# Editing a minibinder against protein-L-isoaspartate O-methyltransferase

The target is protein-L-isoaspartate O-methyltransferase from Bacteroidota.

Target sequence: MDEPLPIASGQTISQITTVALQTGLLKIKKGDKVLEIGAGSGYQAAILCELGCRVYSIERYKKLYLTAKENLSVLGYRNAVLVHGDGFNGLPRWAPFNGILITCGAPKIPEELLGQLVTGGRMVVPVGEKLREMVVVEKTGETAYTTTGEGFFRFVPMLKGTVE

Starting binder: QSPEFIRLLGLAIRVPYKFMKYQKGDPNIMLETLQYFLRRYPGEKDVRDAIKEVLDDLHDNGAISDKQYDDVMDEYNRLQ

The two are predicted to dock like this:
Amino acid sequence: MDEPLPIASGQTISQITTVALQTGLLKIKKGDKVLEIGAGSGYQAAILCELGCRVYSIERYKKLYLTAKENLSVLGYRNAVLVHGDGFNGLPRWAPFNGILITCGAPKIPEELLGQLVTGGRMVVPVGEKLREMVVVEKTGETAYTTTGEGFFRFVPMLKGTVE
Amino acid sequence: QSPEFIRLLGLAIRVPYKFMKYQKGDPNIMLETLQYFLRRYPGEKDVRDAIKEVLDDLHDNGAISDKQYDDVMDEYNRLQ
């Protein structure tokens, strides 16, 4: 029951489905500036690049940051900026963002990142522990927002700091 | 199943294939993935187009056999 191929196939199916869902929930359009937390292999960033976005992606793990940077470069994606950094800090220098996409599970809605979102913009974030609710946060004012739940998923946790 | 989700799903199918080729991943995983989405969304043009493009390229590059290609194409043509 732990055969690599069936598990790997299910993982790929889940990844494709989740990326399509999360990207759709952002309601981004061509030219939008998008912050991604958790670059991984660069796959989600590549999707955002294909949609014509200006992509800024933060990865806490140095090895993954370097891998994602290489993957995106080799595959010809030139509209993504990868940063080795703490996802909880966002990228205030490049703020505000039209959309914020968090690909790891946050214990609660990250308030500092909401500060970096344009009014009318959306943050898509899995919230909770272990089995996490996909939450869409729509910013309605400087300190005001609404939330909508979009189902439950498993994500790795969002962690403070960086790893060299 | 909004039209936007379906369009994004089509895009999402094409991009992992690019990563798989670069990382020299197992083409059978991609083939199983294409079959899953074909069976789940058999009437959706954006998904079917993405599947056909990836399947053709897998075959053209020798990553899958003629039999594997023909089997999936038979299903592709049947499930319209």

All structures and binding effects here are computed, and only experiments could confirm them.

## Round 1: L8M

What happens when a leucine in the binder's first helix becomes methionine?

Prediction: L8M is predicted to be tolerated, with little change. Both side chains rest against target A20, T23 and L51, so these similarly sized hydrophobic groups seem interchangeable here. The starting design remains the parent.

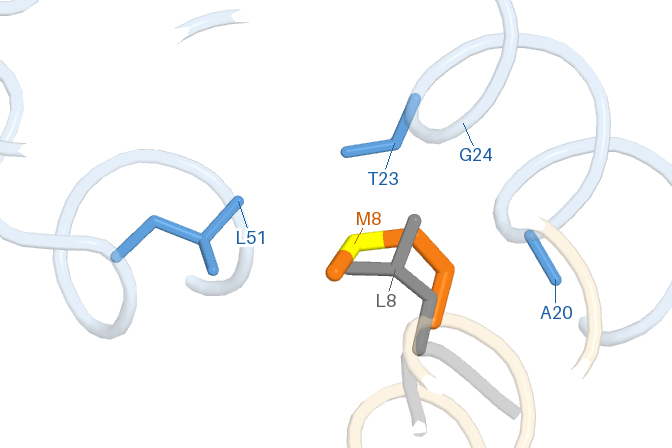
L8M is shown with the old side chain in gray, the new one in orange, and target A20, T23, G24 and L51 in blue. In every panel, a dashed line is a polar contact in that particular model; the text goes by what most predictions agree on, which may be fewer bonds.

## Round 2: I29W+T33F

How do two added aromatic side chains affect the second helix?

Prediction: The design is predicted to bind more weakly, and both edits are dropped. Binder position 29 moves from target A8 and S9 to P6 and I7. Position 33 keeps target I13 but trades T12 for I7 and I16. Either ring may be too bulky for the original fit.

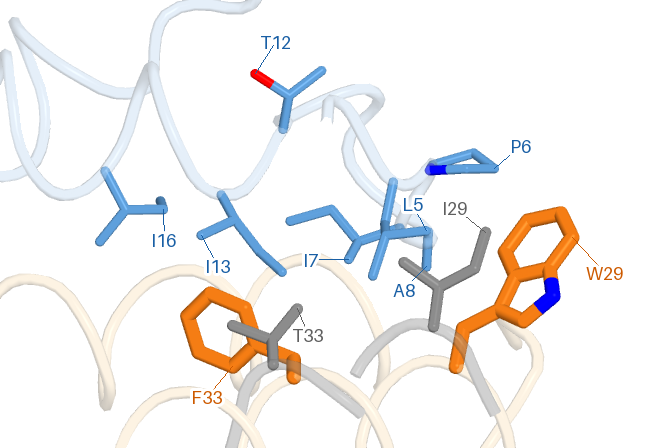
I29W+T33F is shown with target P6, I7, A8, T12, I13 and I16.

## Round 3: A12I+E32S

What follows from enlarging an alanine while shortening a glutamate?

Prediction: This is a large predicted loss, so the parent stays. Binder I12 keeps the backbone hydrogen bond to target Y43 and adds contact with target I16, V19, A20 and I47. Binder S32 loses the glutamate's hydrogen bond to target S9. Crowding by isoleucine could contribute, but the pair hides each edit's share.

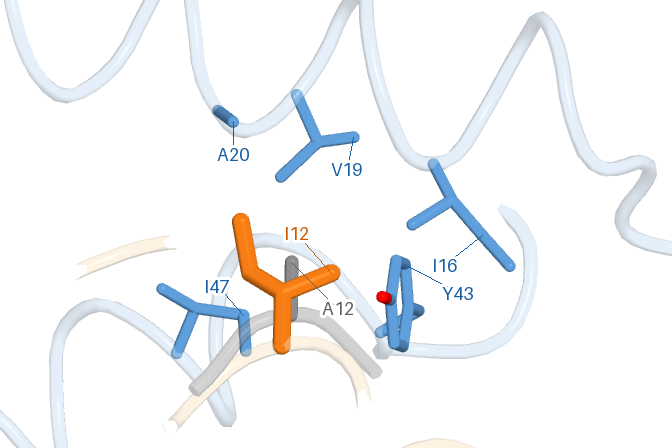
A12I is shown with target I16, V19, A20, Y43 and I47.

## Round 4: I13G

What does glycine do in the middle of the first helix?

Prediction: I13G is predicted to be damaging and is discarded. Binder position 13 only grazes target I16 before and after, so contacts do not explain the result. Glycine's flexibility may destabilize the helix.

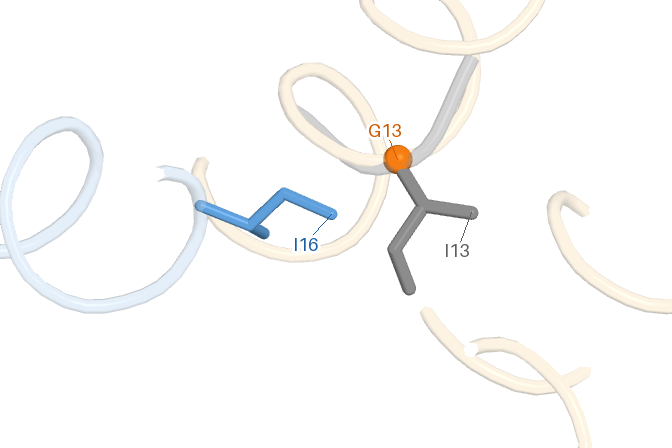
I13G is shown beside target I16.

## Round 5: E32L+F37V

How does the second helix fare with leucine and valine at these positions?

Prediction: Weaker binding is predicted, and neither edit is kept. Binder E32 hydrogen-bonded to target S9, and binder F37 lay against target I13 and I16. Neither replacement holds a lasting contact. Leucine has no polar group, and valine probably lacks the ring's reach.

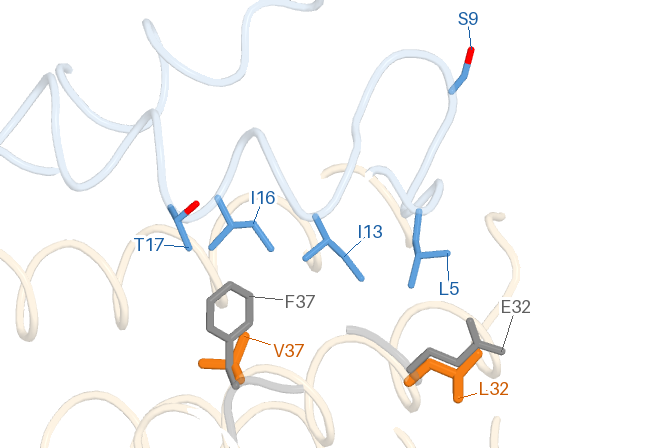
E32L+F37V is shown with target L5, S9, I13, I16 and T17.

## Round 6: F5L+Y36R

What if one aromatic residue in each helix is replaced?

Prediction: The pair gives a predicted loss and is set aside. Binder L5 keeps target A20 but loses the phenylalanine's contact with target L21. Binder R36 still meets target I13, though it puts a charge beside that nonpolar residue. Either change could be responsible.

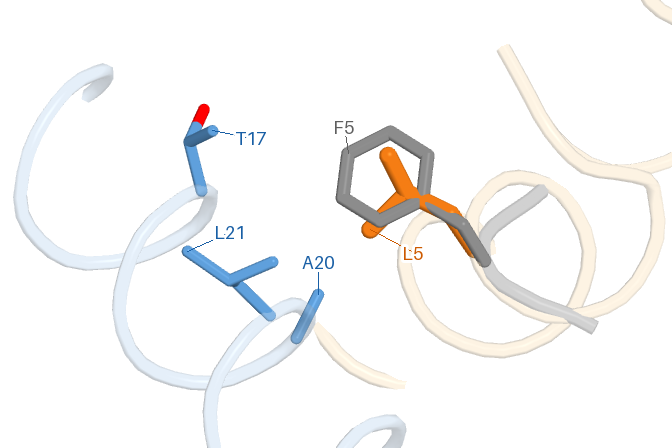
F5L is shown with target T17, A20 and L21.

## Round 7: L8T+F19V

How does the first helix respond to two smaller, branched side chains?

Prediction: This variant is predicted to bind more weakly, leaving the parent unchanged. Binder T8 no longer reaches target L51. Binder F19 sat among target S41, G42, Y43, A46, N71 and L75, whereas valine only brushes L75. Emptying that pocket is a plausible cause, although both edits remove contact.

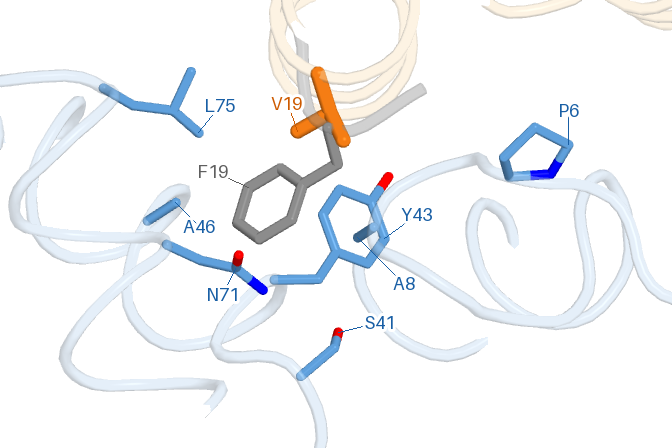
F19V is shown with target S41, Y43, A46, N71 and L75.

## Round 8: Q23H+T33V

What comes of histidine in the first helix and valine in the second?

Prediction: The pair is predicted to be advantageous and becomes the parent. Binder Q23 hardly met target N71, while H23 hydrogen-bonds to it and touches target A8. Binder position 33 exchanges a hydroxyl for a methyl and shifts from target T12 and I13 to L5, though that contact varies in later models. The hydrogen bond may help, but neither edit is tested alone.

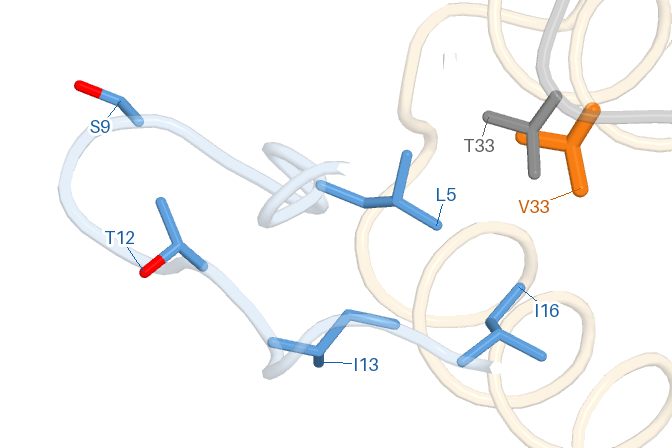
T33V is shown with target L5, S9, T12, I13 and I16.

## Round 9: L11A

What is the effect of trimming this leucine to alanine?

Prediction: L11A is predicted to be damaging, so leucine stays. Binder L11 nestles against target I47, E50 and L51, while alanine only skims I47. A methyl group is probably too small to cover this largely hydrophobic patch.

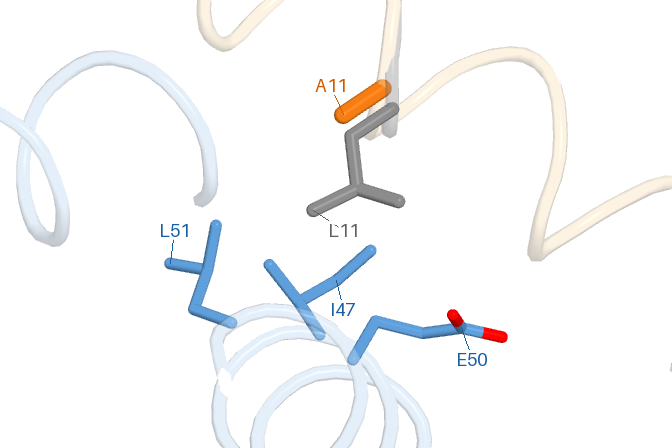
L11A is shown with target I47, E50 and L51.

## Round 10: L11F+F37L

What happens when a leucine and a phenylalanine trade places?

Prediction: The design is predicted to bind much more weakly and is dropped. Binder F11 keeps target E50 and L51 but loses I47, and binder L37 gives up the ring's contact with target I16. Composition is unchanged, which suggests that shape matters at one or both sites.

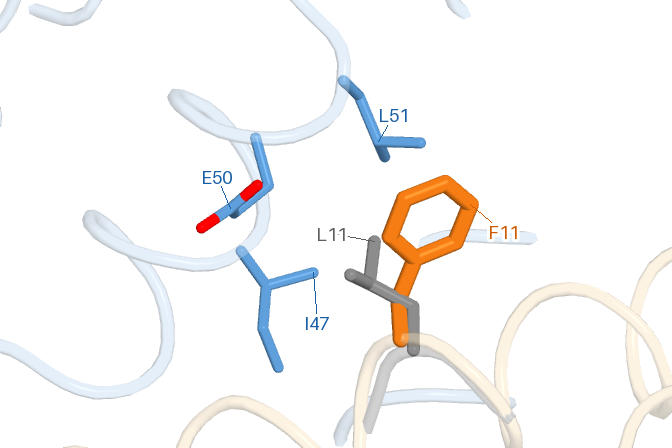
L11F is shown with target I47, E50 and L51.

## Round 11: L9E

How does a negative charge fare at binder position 9?

Prediction: L9E brings a large predicted loss and is not kept. In the parent, binder L9 lies against target T17 and A20, whereas glutamate makes only glancing contact with A20. A carboxylate probably sheds water here without finding a compensating partner.

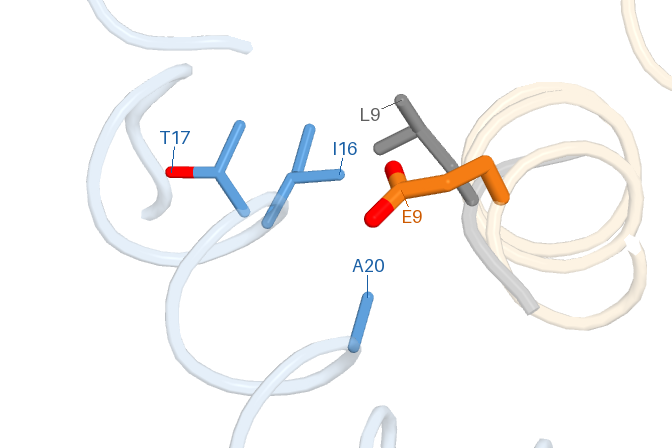
L9E is shown with target I16, T17 and A20.

## Round 12: F19Y

What does adding a hydroxyl to this ring change?

Prediction: F19Y is predicted to be tolerated without a clear gain, so the parent stands. Tyrosine keeps target N71 and L75 and hydrogen-bonds to the backbone of target S41, G42 and Y43, but loses contact with target I7 and A46. The new bonds may merely offset lost packing and the cost of burying a hydroxyl.

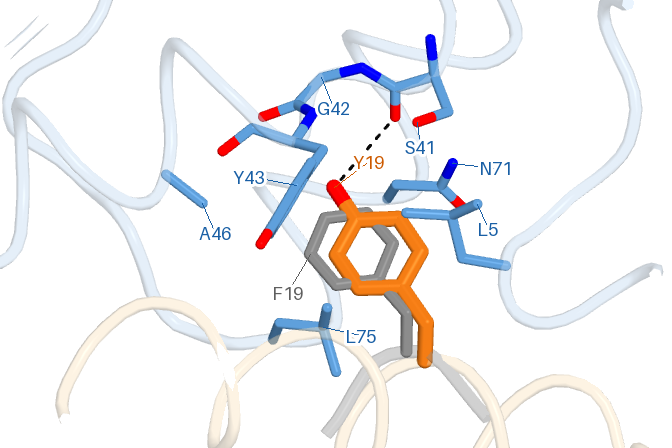
F19Y is shown with target L5, S41, G42, Y43, A46, N71 and L75.

## Round 13: Y22L

What happens when this tyrosine gives way to leucine?

Prediction: Predicted binding is about the same, and the edit is not carried forward. Leucine preserves the tyrosine's contacts with target V74 and L75 and adds N71. A nonpolar surface appears sufficient here, with or without a ring.

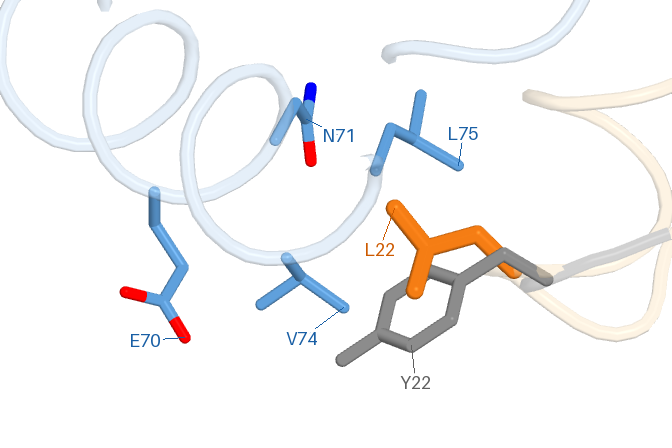
Y22L is shown with target E70, N71, V74 and L75.

## Round 14: E4Q+A12V

What follows from neutralizing a glutamate while turning an alanine into valine?

Prediction: The result is a predicted loss, and the parent is retained. Binder position 4 stays peripheral, brushing target G24 and now K27 and I28. Binder V12 meets target I16, A20 and I47 but loses the backbone hydrogen bond to target Y43. As in round 3, branching at position 12 may crowd the interface, though neither round isolates it.

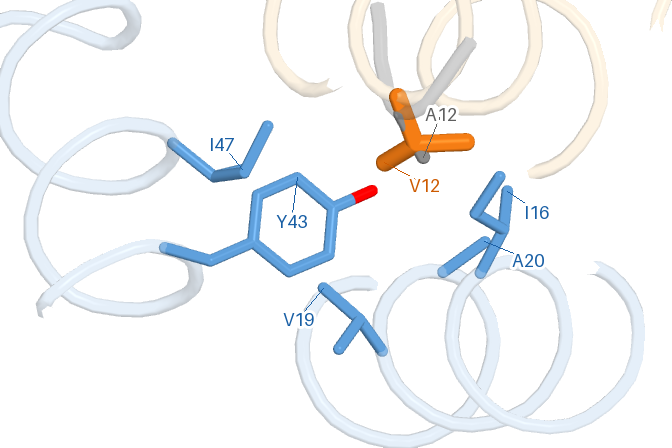
A12V is shown with target I16, V19, A20, Y43 and I47.

## Round 15: P16K

What does replacing a proline inside the first helix with lysine do?

Prediction: P16K is predicted to bind more tightly and becomes the parent. Lysine keeps the proline's contacts with target I16 and Y43, trades target I13 for T12, and hydrogen-bonds to target Q15. Its long carbon chain can cover nonpolar surface while its amine reaches a polar partner. Removing proline may also make the helix more regular.

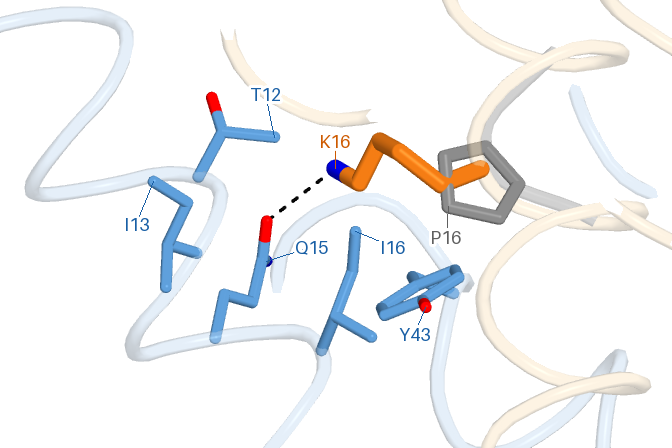
P16K is shown with target T12, I13, Q15, I16 and Y43.

## Round 16: E32K

What is the effect of reversing the charge at binder position 32?

Prediction: E32K is predicted to be neutral, so glutamate stays. Lysine gives up the hydrogen bond to target S9 and rests against target P6. That bond therefore seems replaceable, and its loss alone may not explain rounds 3 and 5.

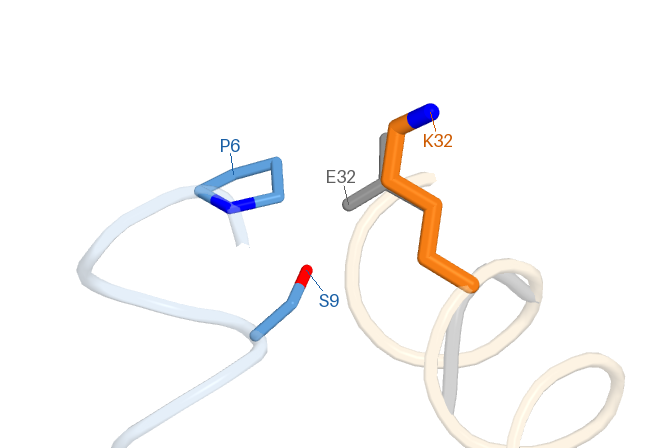
E32K is shown with target P6 and S9.

## The resulting design

The best design carries P16K+Q23H+T33V and is predicted to bind much more tightly than the start, with a confidently modelled interface.

Final binder: QSPEFIRLLGLAIRVKYKFMKYHKGDPNIMLEVLQYFLRRYPGEKDVRDAIKEVLDDLHDNGAISDKQYDDVMDEYNRLQ

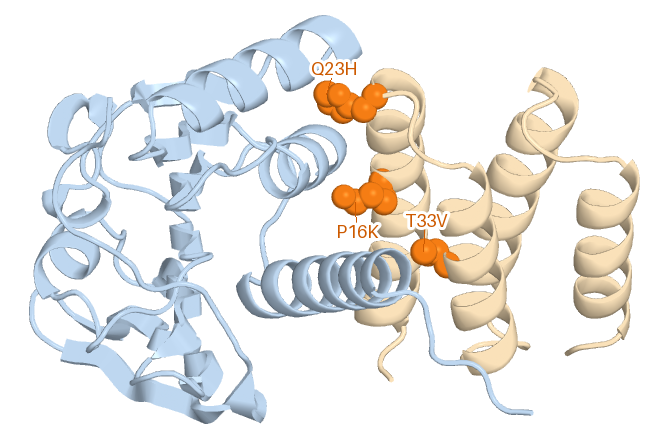
The final complex is shown with the target in pale blue, the binder in pale orange, and side chains that differ from the start as orange spheres.

## What this target wants

The predictions favor a hydrophobic face on the binder's first helix, with leucine at position 9 against target I16 and A20, and at position 11 against target I47 and L51. Position 8 accepts leucine or methionine, and position 22 tyrosine or leucine. Phenylalanine or tyrosine suits position 19, in the pocket beside target Y43 and L75.

Among polar residues, the models favor binder K16 reaching target Q15. Binder H23, bonded to target N71, is favored together with V33, which finally rests against target S9, T12 and I13. Binder K18 forms a salt bridge with target E50 in both the starting and final models, but is untested.

The predictions argue against glutamate at binder position 9, alanine at 11 and glycine at 13. More tentatively, because the evidence comes from paired edits, they favor keeping A12 small, retaining the aromatic F5, Y36 and F37, and avoiding bulky rings at positions 29 and 33.